# Shaping a minibinder against a mycobacterial monooxygenase

## The starting design

The starting design is a helical minibinder of 63 residues, set against a monooxygenase sequence from Mycobacteriaceae.

Target: MSIHADRAATVGVVLMKSEEAQAVVEYCRDCDPSITVTDCGTYFLLQSTGDIRIPLPEVAEYLGKPLGLSRFLVVMSTYYGRVQTTDDEFVVTPEVTQFEGVQGAPAR

Starting binder: SNPKELLRVVEMRNKAMQPEALSKEEREELIRYLEEMREKYKDEYPLFASNIAYHIEILKAAQ

The predicted pose of the binder on its target:
């Protein structure tokens, strides 16, 4: 599975289509338009030039039921960037560039 | 808790996307780990287990 929809993006998240993924997409469209959503048939591709922040309680309102981190993670196929999580938020941040003191690293 | 293990699996699956960056021993160890996780989650999270199987096949193809 590859991410090809926007080569200028610095972060990406691939969500397999599911009620959970649909809720994330609806959240993004209403509340965070900086995230570009591309419908790729069997999956959604989320991309940004900055952070992708997915606040799970807010997404749960679109889902109509609780959404914990485990339930979000199981629908995520892959990502590009650095992942940070709490019980309530999934975050992908860009890799640090060379002139900011760190050479680019593969996604973790 | 379950979220920490799931996140670790996601990170290890992402590592499998660049198998050439791993030594033979590292690929074999990662295959064993991912096979264990696929078996553990195959009934509870069948989509997640299917995603693990995909990454296992990437690693095996690089052997």
């Amino acid at each position: 599975m590859s991410i090809h929809a926007d080569r200028a993006a610095t972060v990406g998240v691939v969500l397999m289509k599911s009620e959970e993924a649909q809720a994330v997409v609806e959240y993004c469209r209403d509340c965070d338009p900086s995230i570009t959503v591309t419908d790729c048939g069997t999956y959604f591709l989320l991309q940004s030039t900055g952070d992708i922040r997915i606040p799970l309680p807010e997404v749960a309102e679109y889902l109509g039921k609780p959404l914990g981190l485990s339930r979000f993670l199981v629908v995520m196929s892959t990502y590009y960037g650095r992942v940070q999580t709490t019980d309530d938020e999934f975050v992908v941040t860009p890799e640090v560039t060379q002139f900011e003191g760190v050479q680019g690293a593969p996604a973790r | 808790s379950n979220p920490k293990e799931l996140l670790r699996v996601v990170e290890m699956r992402n590592k499998a996307m660049q198998p050439e960056a791993l030594s033979k021993e590292e690929r074999e160890e990662l295959i064993r780990y991912l096979e264990e996780m696929r078996e553990k989650y195959k009934d509870e999270y069948p989509l997640f287990a299917s995603n693990i199987a995909y990454h296992i096949e990437i690693l095996k193809a690089a052997q």

All structures and binding effects here are computed, and only experiments could confirm them.

On the binder's first helix, Leu6 rests on the target's helical residues Ser70, Leu73 and Val74, while Leu7 meets Leu73 and Thr85. Binder Val10 lies against target Met76 and Tyr79. Further along, binder Arg13 hydrogen-bonds to the backbone of target Met76 and Ser77, and binder Asn14 bonds to Thr78 and leans on Tyr79.

The binder's loop residue Tyr45 and third-helix Phe48 both touch target Val74, with neighbouring Leu47 against target Met16 and Val75.

Each step makes one mutation in the template, meaning the best design so far, and is compared with it.

## The first helix and the target's strands

What happens when V10A trims a side chain in the first helix? Predicted binding is essentially unchanged, and the starting design remains the template. Valine packs against target Met76 and Tyr79, whereas alanine only grazes them. In this design, the extra nonpolar bulk seems to contribute little.

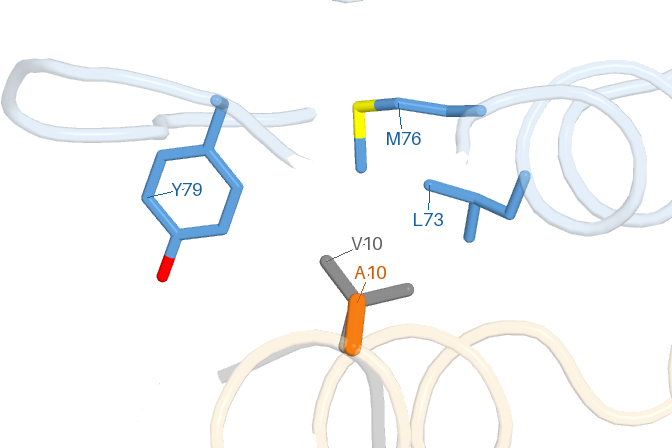
V10A beside target Leu73, Met76 and Tyr79, with the old side chain gray, the new one orange and target residues blue. Each close-up shows one of several predicted models, with close polar atoms joined by dashes; only those that persist from model to model count as bonds in the text.

How does N14D, one turn along, fare? Computed binding stays about level, so the mutation is not adopted. Aspartate keeps asparagine's contact with target Tyr79 but loses the hydrogen bond to Thr78, while binder Ser1 gains one to target Ser70. The two side chains are similar in shape, which may matter more than that particular bond.

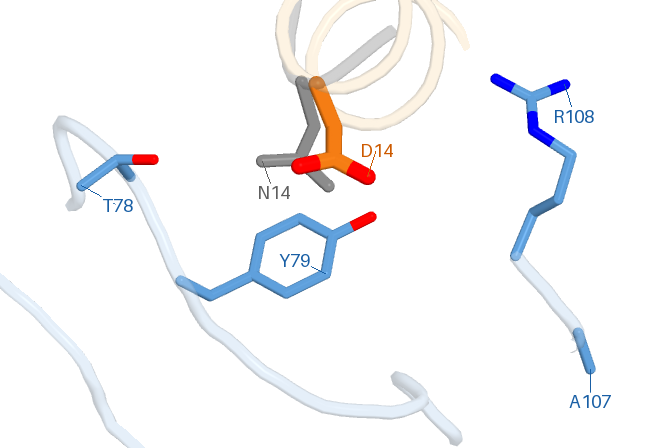
N14D with target Thr78, Tyr79, Ala107 and Arg108.

What does reversing a charge with E11K do? The variant is predicted to bind far better and becomes the template. Glutamate hardly reaches target Tyr79, but lysine packs against Val83, on a strand. Elsewhere, binder Asn51 gains contact with target Ser77 and binder Leu6 leaves Leu73. Lysine's long carbon chain probably suits the valine, and the change of charge may also help.

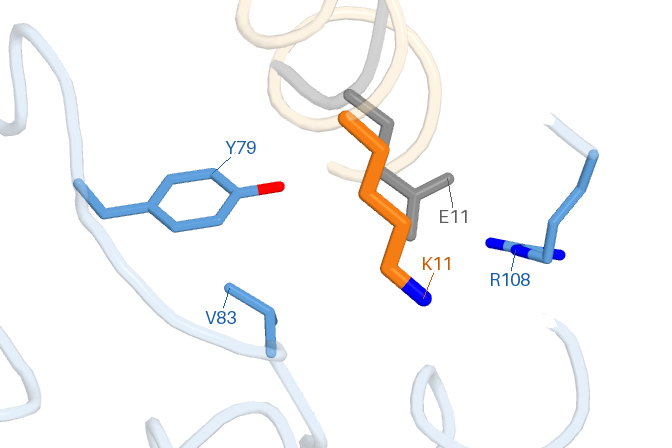
E11K with target Tyr79, Val83 and Arg108.

How does methionine serve at position 14, in N14M? Computed binding goes down sharply. Asparagine bonds to target Thr78 and touches Tyr79, but with methionine the binder has no reliable placement. Since aspartate is tolerated without that bond, methionine's greater length or nonpolar character is the likelier cause.

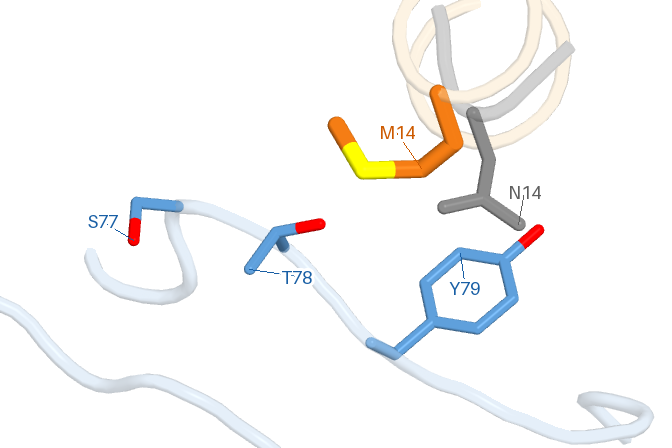
N14M with target Ser77, Thr78 and Tyr79.

## Around Met16, Leu73 and Tyr79

What follows when L47N puts a polar residue in the third helix? Predicted binding is improved, and the template now carries E11K/L47N. Asparagine touches target Met16 just as leucine does, so the contacts do not explain the gain. This position evidently does not need a large hydrophobic group.

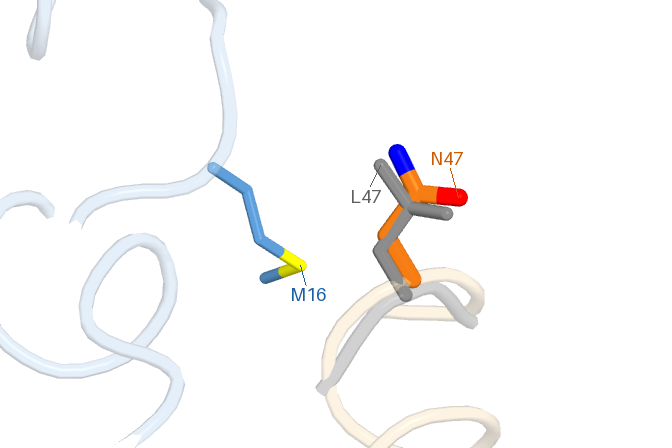
L47N beside target Met16.

What is the effect of L6D, early in the first helix? It is expected to reduce affinity greatly. Leucine sits on target Ser70 and Val74, while the aspartate variant cannot be placed with confidence. Covering a charged group with a largely nonpolar surface strips away its water, a plausible cost here.

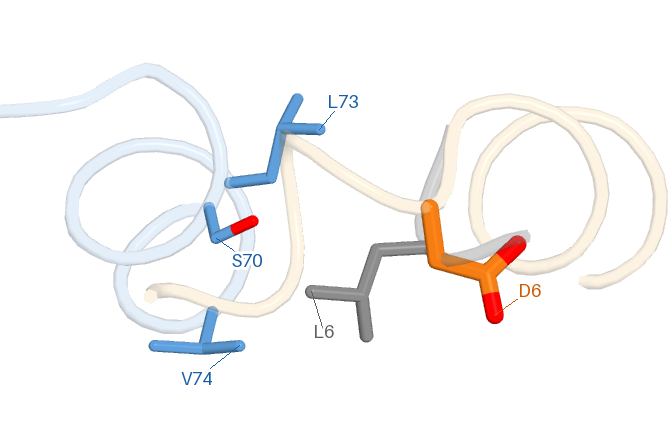
L6D laid onto the earlier design's pose, with target Ser70, Leu73 and Val74.

And if K11G removes the side chain at position 11? The variant is predicted to bind much worse, and its position on the target becomes uncertain. Glycine has nothing to replace lysine's packing on target Val83, and it tends to destabilize helices. Merely being rid of the original glutamate appears insufficient.

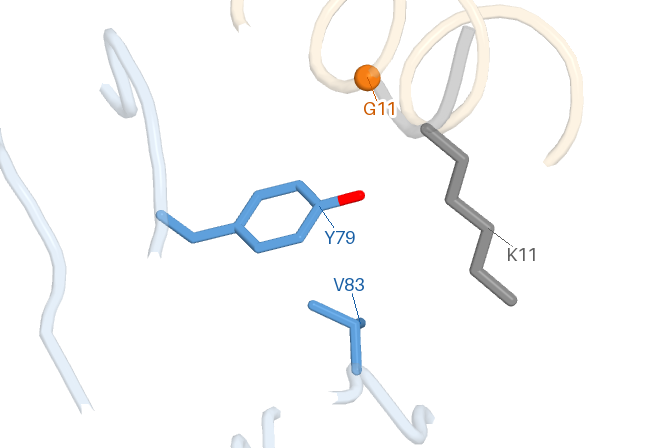
K11G with target Tyr79 and Val83.

How does a ring at position 14 compare, in N14H? Predicted binding is greatly reduced. No dependable arrangement emerges to replace asparagine's contacts with target Thr78 and Tyr79. Histidine can form hydrogen bonds, yet fares like methionine. With aspartate tolerated, the pattern suggests room for only a compact side chain.

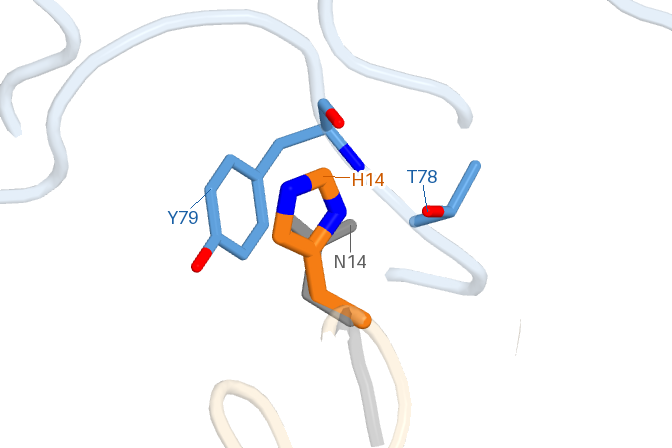
N14H with target Thr78 and Tyr79.

What does V10N do to the middle of the first helix? This is expected to be a far weaker binder. In the template, valine packs on target Leu73, Met76 and Tyr79. Asparagine keeps Met76 and bonds to the Leu73 backbone, but loses Tyr79. Binder Leu6 regains Leu73, while Lys11, Asn47 and Asn51 lose their packing partners. Given alanine's earlier neutral result, a polar group in this nonpolar patch seems more disruptive than reduced bulk.

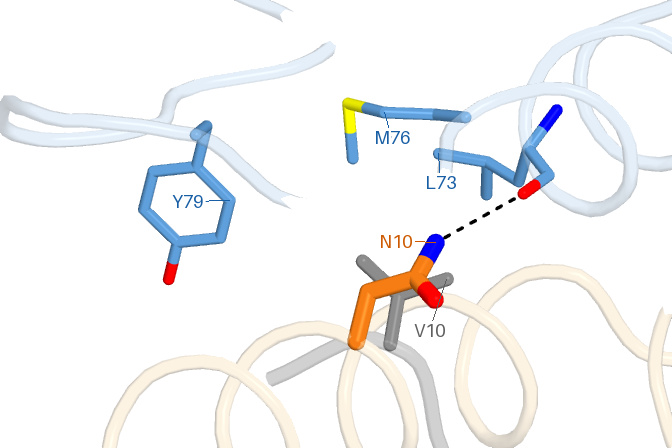
V10N with target Leu73, Met76 and Tyr79.

Where does restoring glutamate with K11E lead? Computed binding falls steeply. Lysine's contact with target Val83 gives way to a complex with no trustworthy arrangement. This mirrors the earlier E11K step and shows that the preference for lysine holds with Asn47 present.

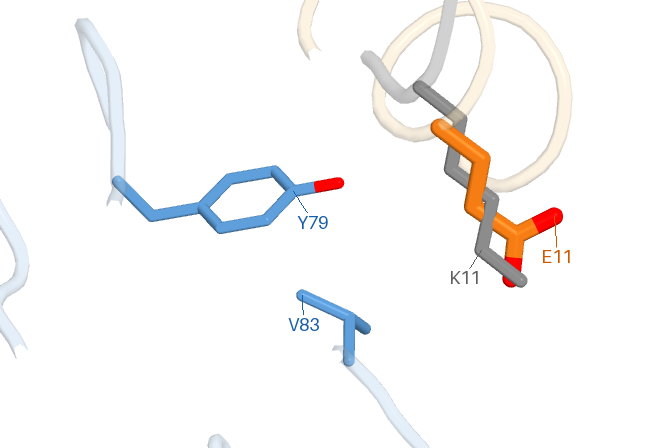
K11E with target Tyr79 and Val83.

Does swapping isomers with L7I make a difference? Yes, the variant is predicted to bind worse. Both side chains touch target Leu73 and Thr85, so the contacts offer no explanation. Isoleucine branches closer to the backbone, which may fit less comfortably between the target's helix and strand.

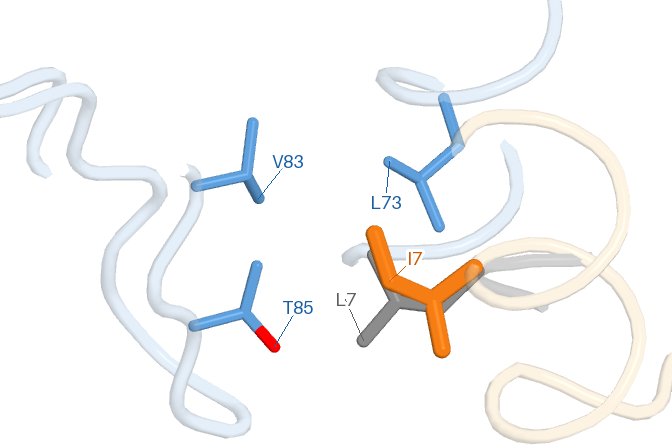
L7I with target Leu73, Val83 and Thr85.

## The third helix

What comes of H55T, further along the third helix? Predicted binding is reduced by a wide margin. Histidine only brushes target Ser77 and Thr78, and threonine makes no lasting contact. Binder Arg13 loses its bond to the Met76 backbone and its packing on Ser77, while Leu6 takes over from Val10 on target Leu73. Histidine may help hold the neighbouring interface in place.

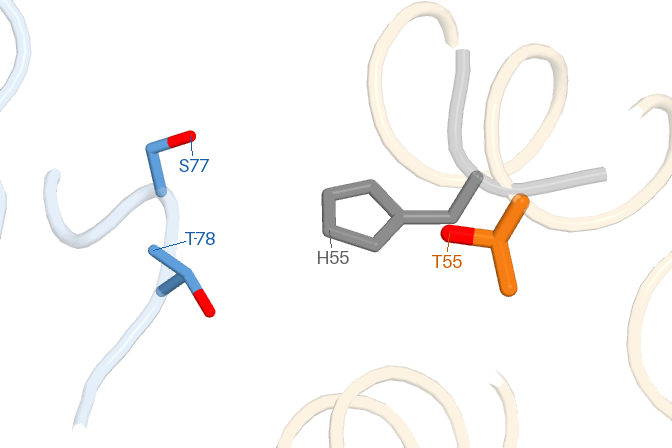
H55T with target Ser77 and Thr78.

What does the larger ring of F48W bring? It is expected to reduce affinity severely. Tryptophan keeps phenylalanine's contact with target Val74, reaches Met16 and bonds to the backbone of Leu73 and Met76. Binder Asn51 and Leu6 also gain contacts. However, binder Arg13 loses its Met76 bond, Val10 leaves Leu73 and Asn47 leaves Met16. The bulkier ring seems to win its contacts by displacing others.

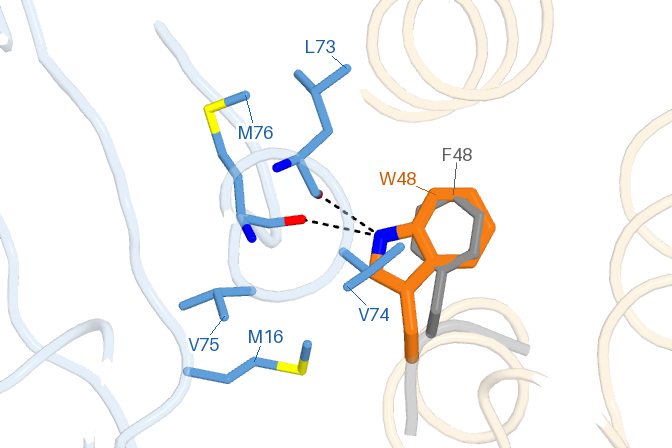
F48W with target Met16, Leu73, Val74, Val75 and Met76.

What about a smaller residue there, with F48L? Computed binding goes down, though less than with tryptophan. Leucine still meets target Val74, but binder Val10 loses Met76 and Asn47 loses Met16. Together, the two variants suggest that phenylalanine's size and flat shape suit this space.

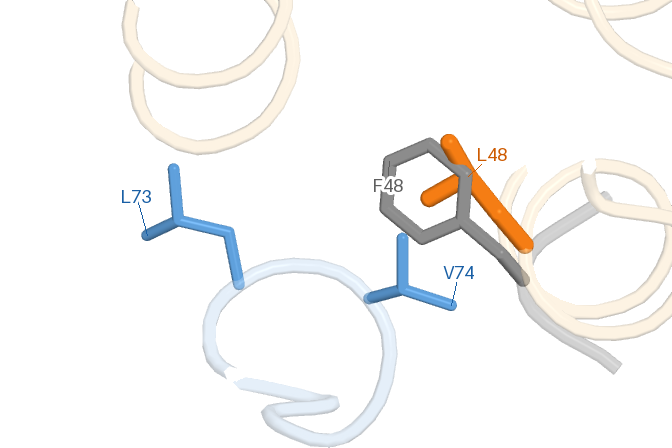
F48L with target Leu73 and Val74.

## The target's helix and the region around Ser77

How does shortening Leu6 with L6V play out? The variant is expected to be a weaker binder. Valine touches target Leu73 in place of Ser70 and Val74. Binder Asn14 gains a bond to the Tyr79 backbone, but Val10 loses Leu73 and Met76, and Asn47 loses Met16. Staying nonpolar is less costly than introducing aspartate, yet leucine's reach appears to matter.

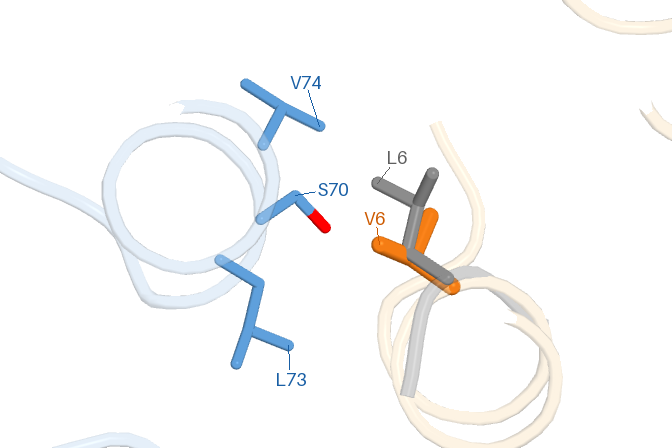
L6V with target Ser70, Leu73 and Val74.

What changes when N51Y adds an aromatic ring to the third helix? Predicted binding is much reduced. Tyrosine retains asparagine's contact with target Ser77 and adds Met16. On the first helix, though, Val10 loses target Leu73, Arg13 stops packing on Ser77 and Asn14 loses its Thr78 bond. As with Trp48, added bulk may push the other helix out of position.

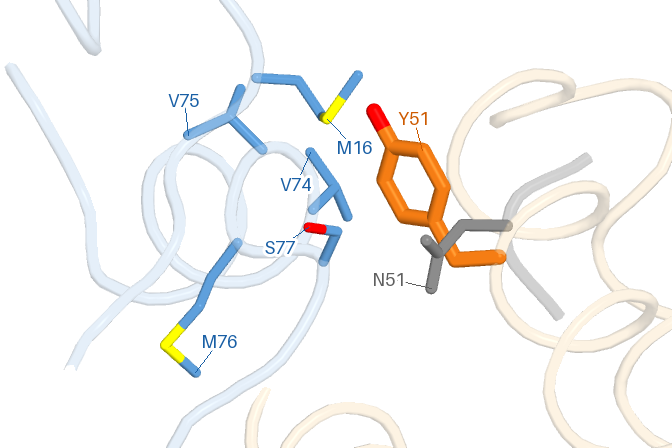
N51Y with target Met16, Val74, Val75, Met76 and Ser77.

How does serine do at position 55, in H55S? This variant is predicted to bind far worse. Histidine's light touch on target Ser77 and Thr78 disappears, and the same Val10 and Arg13 contacts are lost as with threonine. Because serine lacks threonine's branching, the shared problem is probably the missing histidine ring and its reach.

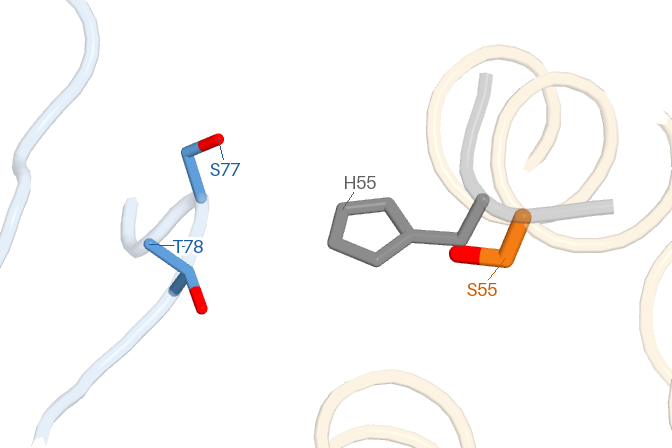
H55S with target Ser77 and Thr78.

What does a positive charge at position 6 do, in L6R? Computed binding drops heavily. Leucine's seat on target Ser70 and Val74 is replaced by no convincing placement at all. Both charges now fare much worse than leucine, consistent with a site that prefers a nonpolar side chain.

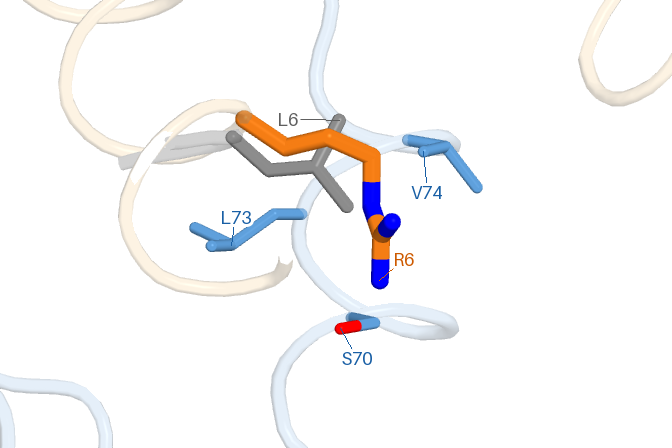
L6R laid onto the earlier design's pose, with target Ser70, Leu73 and Val74.

What happens when R13K exchanges one basic residue for another? It is expected to enhance affinity, and it joins the template. Lysine keeps arginine's bonds to the backbone of target Met76 and Ser77, without packing on Ser77. Binder Asn51 now bonds to Ser77 and touches Met16, and Leu6 regains Leu73, although Val10 loses Met76 and Asn47 loses Met16. Lysine's smaller tip may let Asn51 settle closer.

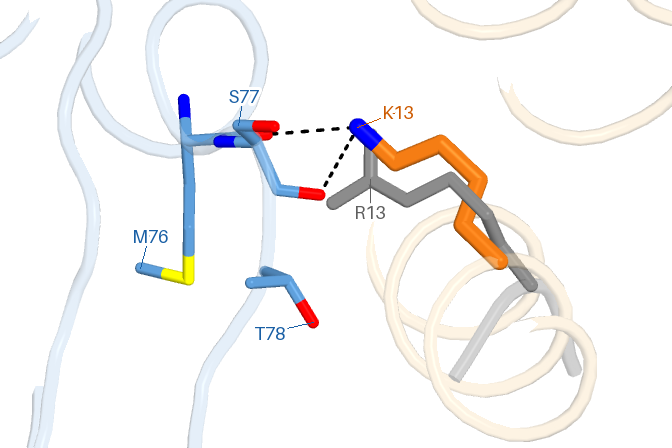
R13K with target Met76, Ser77 and Thr78.

## The whole interface

The best design carries E11K/R13K/L47N. It has a confidently modelled interface and is predicted to bind far better than the starting design.

Final binder: SNPKELLRVVKMKNKAMQPEALSKEEREELIRYLEEMREKYKDEYPNFASNIAYHIEILKAAQ

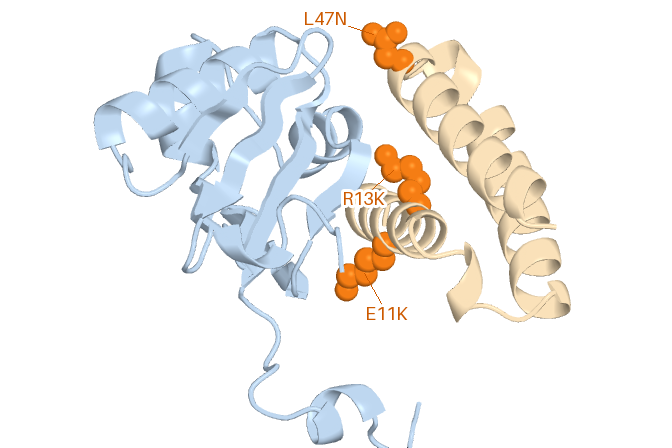
The final complex, with the target pale blue, the binder pale orange and side chains that differ from the start as orange spheres.

## What this target wants

The predictions favor nonpolar side chains of the right shape over the target's helix. That means leucine at binder positions 6 and 7, a small nonpolar residue such as valine at 10, and phenylalanine at 48, covering target Leu73 and Val74 between them. Binder Pro3 and Tyr45 add contacts with target Leu69 and Val74, respectively, but are untested.

Along target Met76 to Tyr79, the predictions favor well-fitted polar groups. Binder Lys13 bonds to the backbone of Met76 and Ser77, compact Asn14 to Thr78, and both Asn51 and His55 to Ser77. Lysine at 11 and asparagine at 47 are also preferred, although neither keeps a clear target contact in the final model.

The changes to avoid, by these predictions, are charge at 6, valine at 6 or isoleucine at 7, asparagine at 10, and glutamate or glycine at 11. Larger residues at 14, 48 and 51 are also disfavored, as are smaller ones at 48 and 55. A new contact at one position is a poor guide when it comes with losses across the rest of the interface.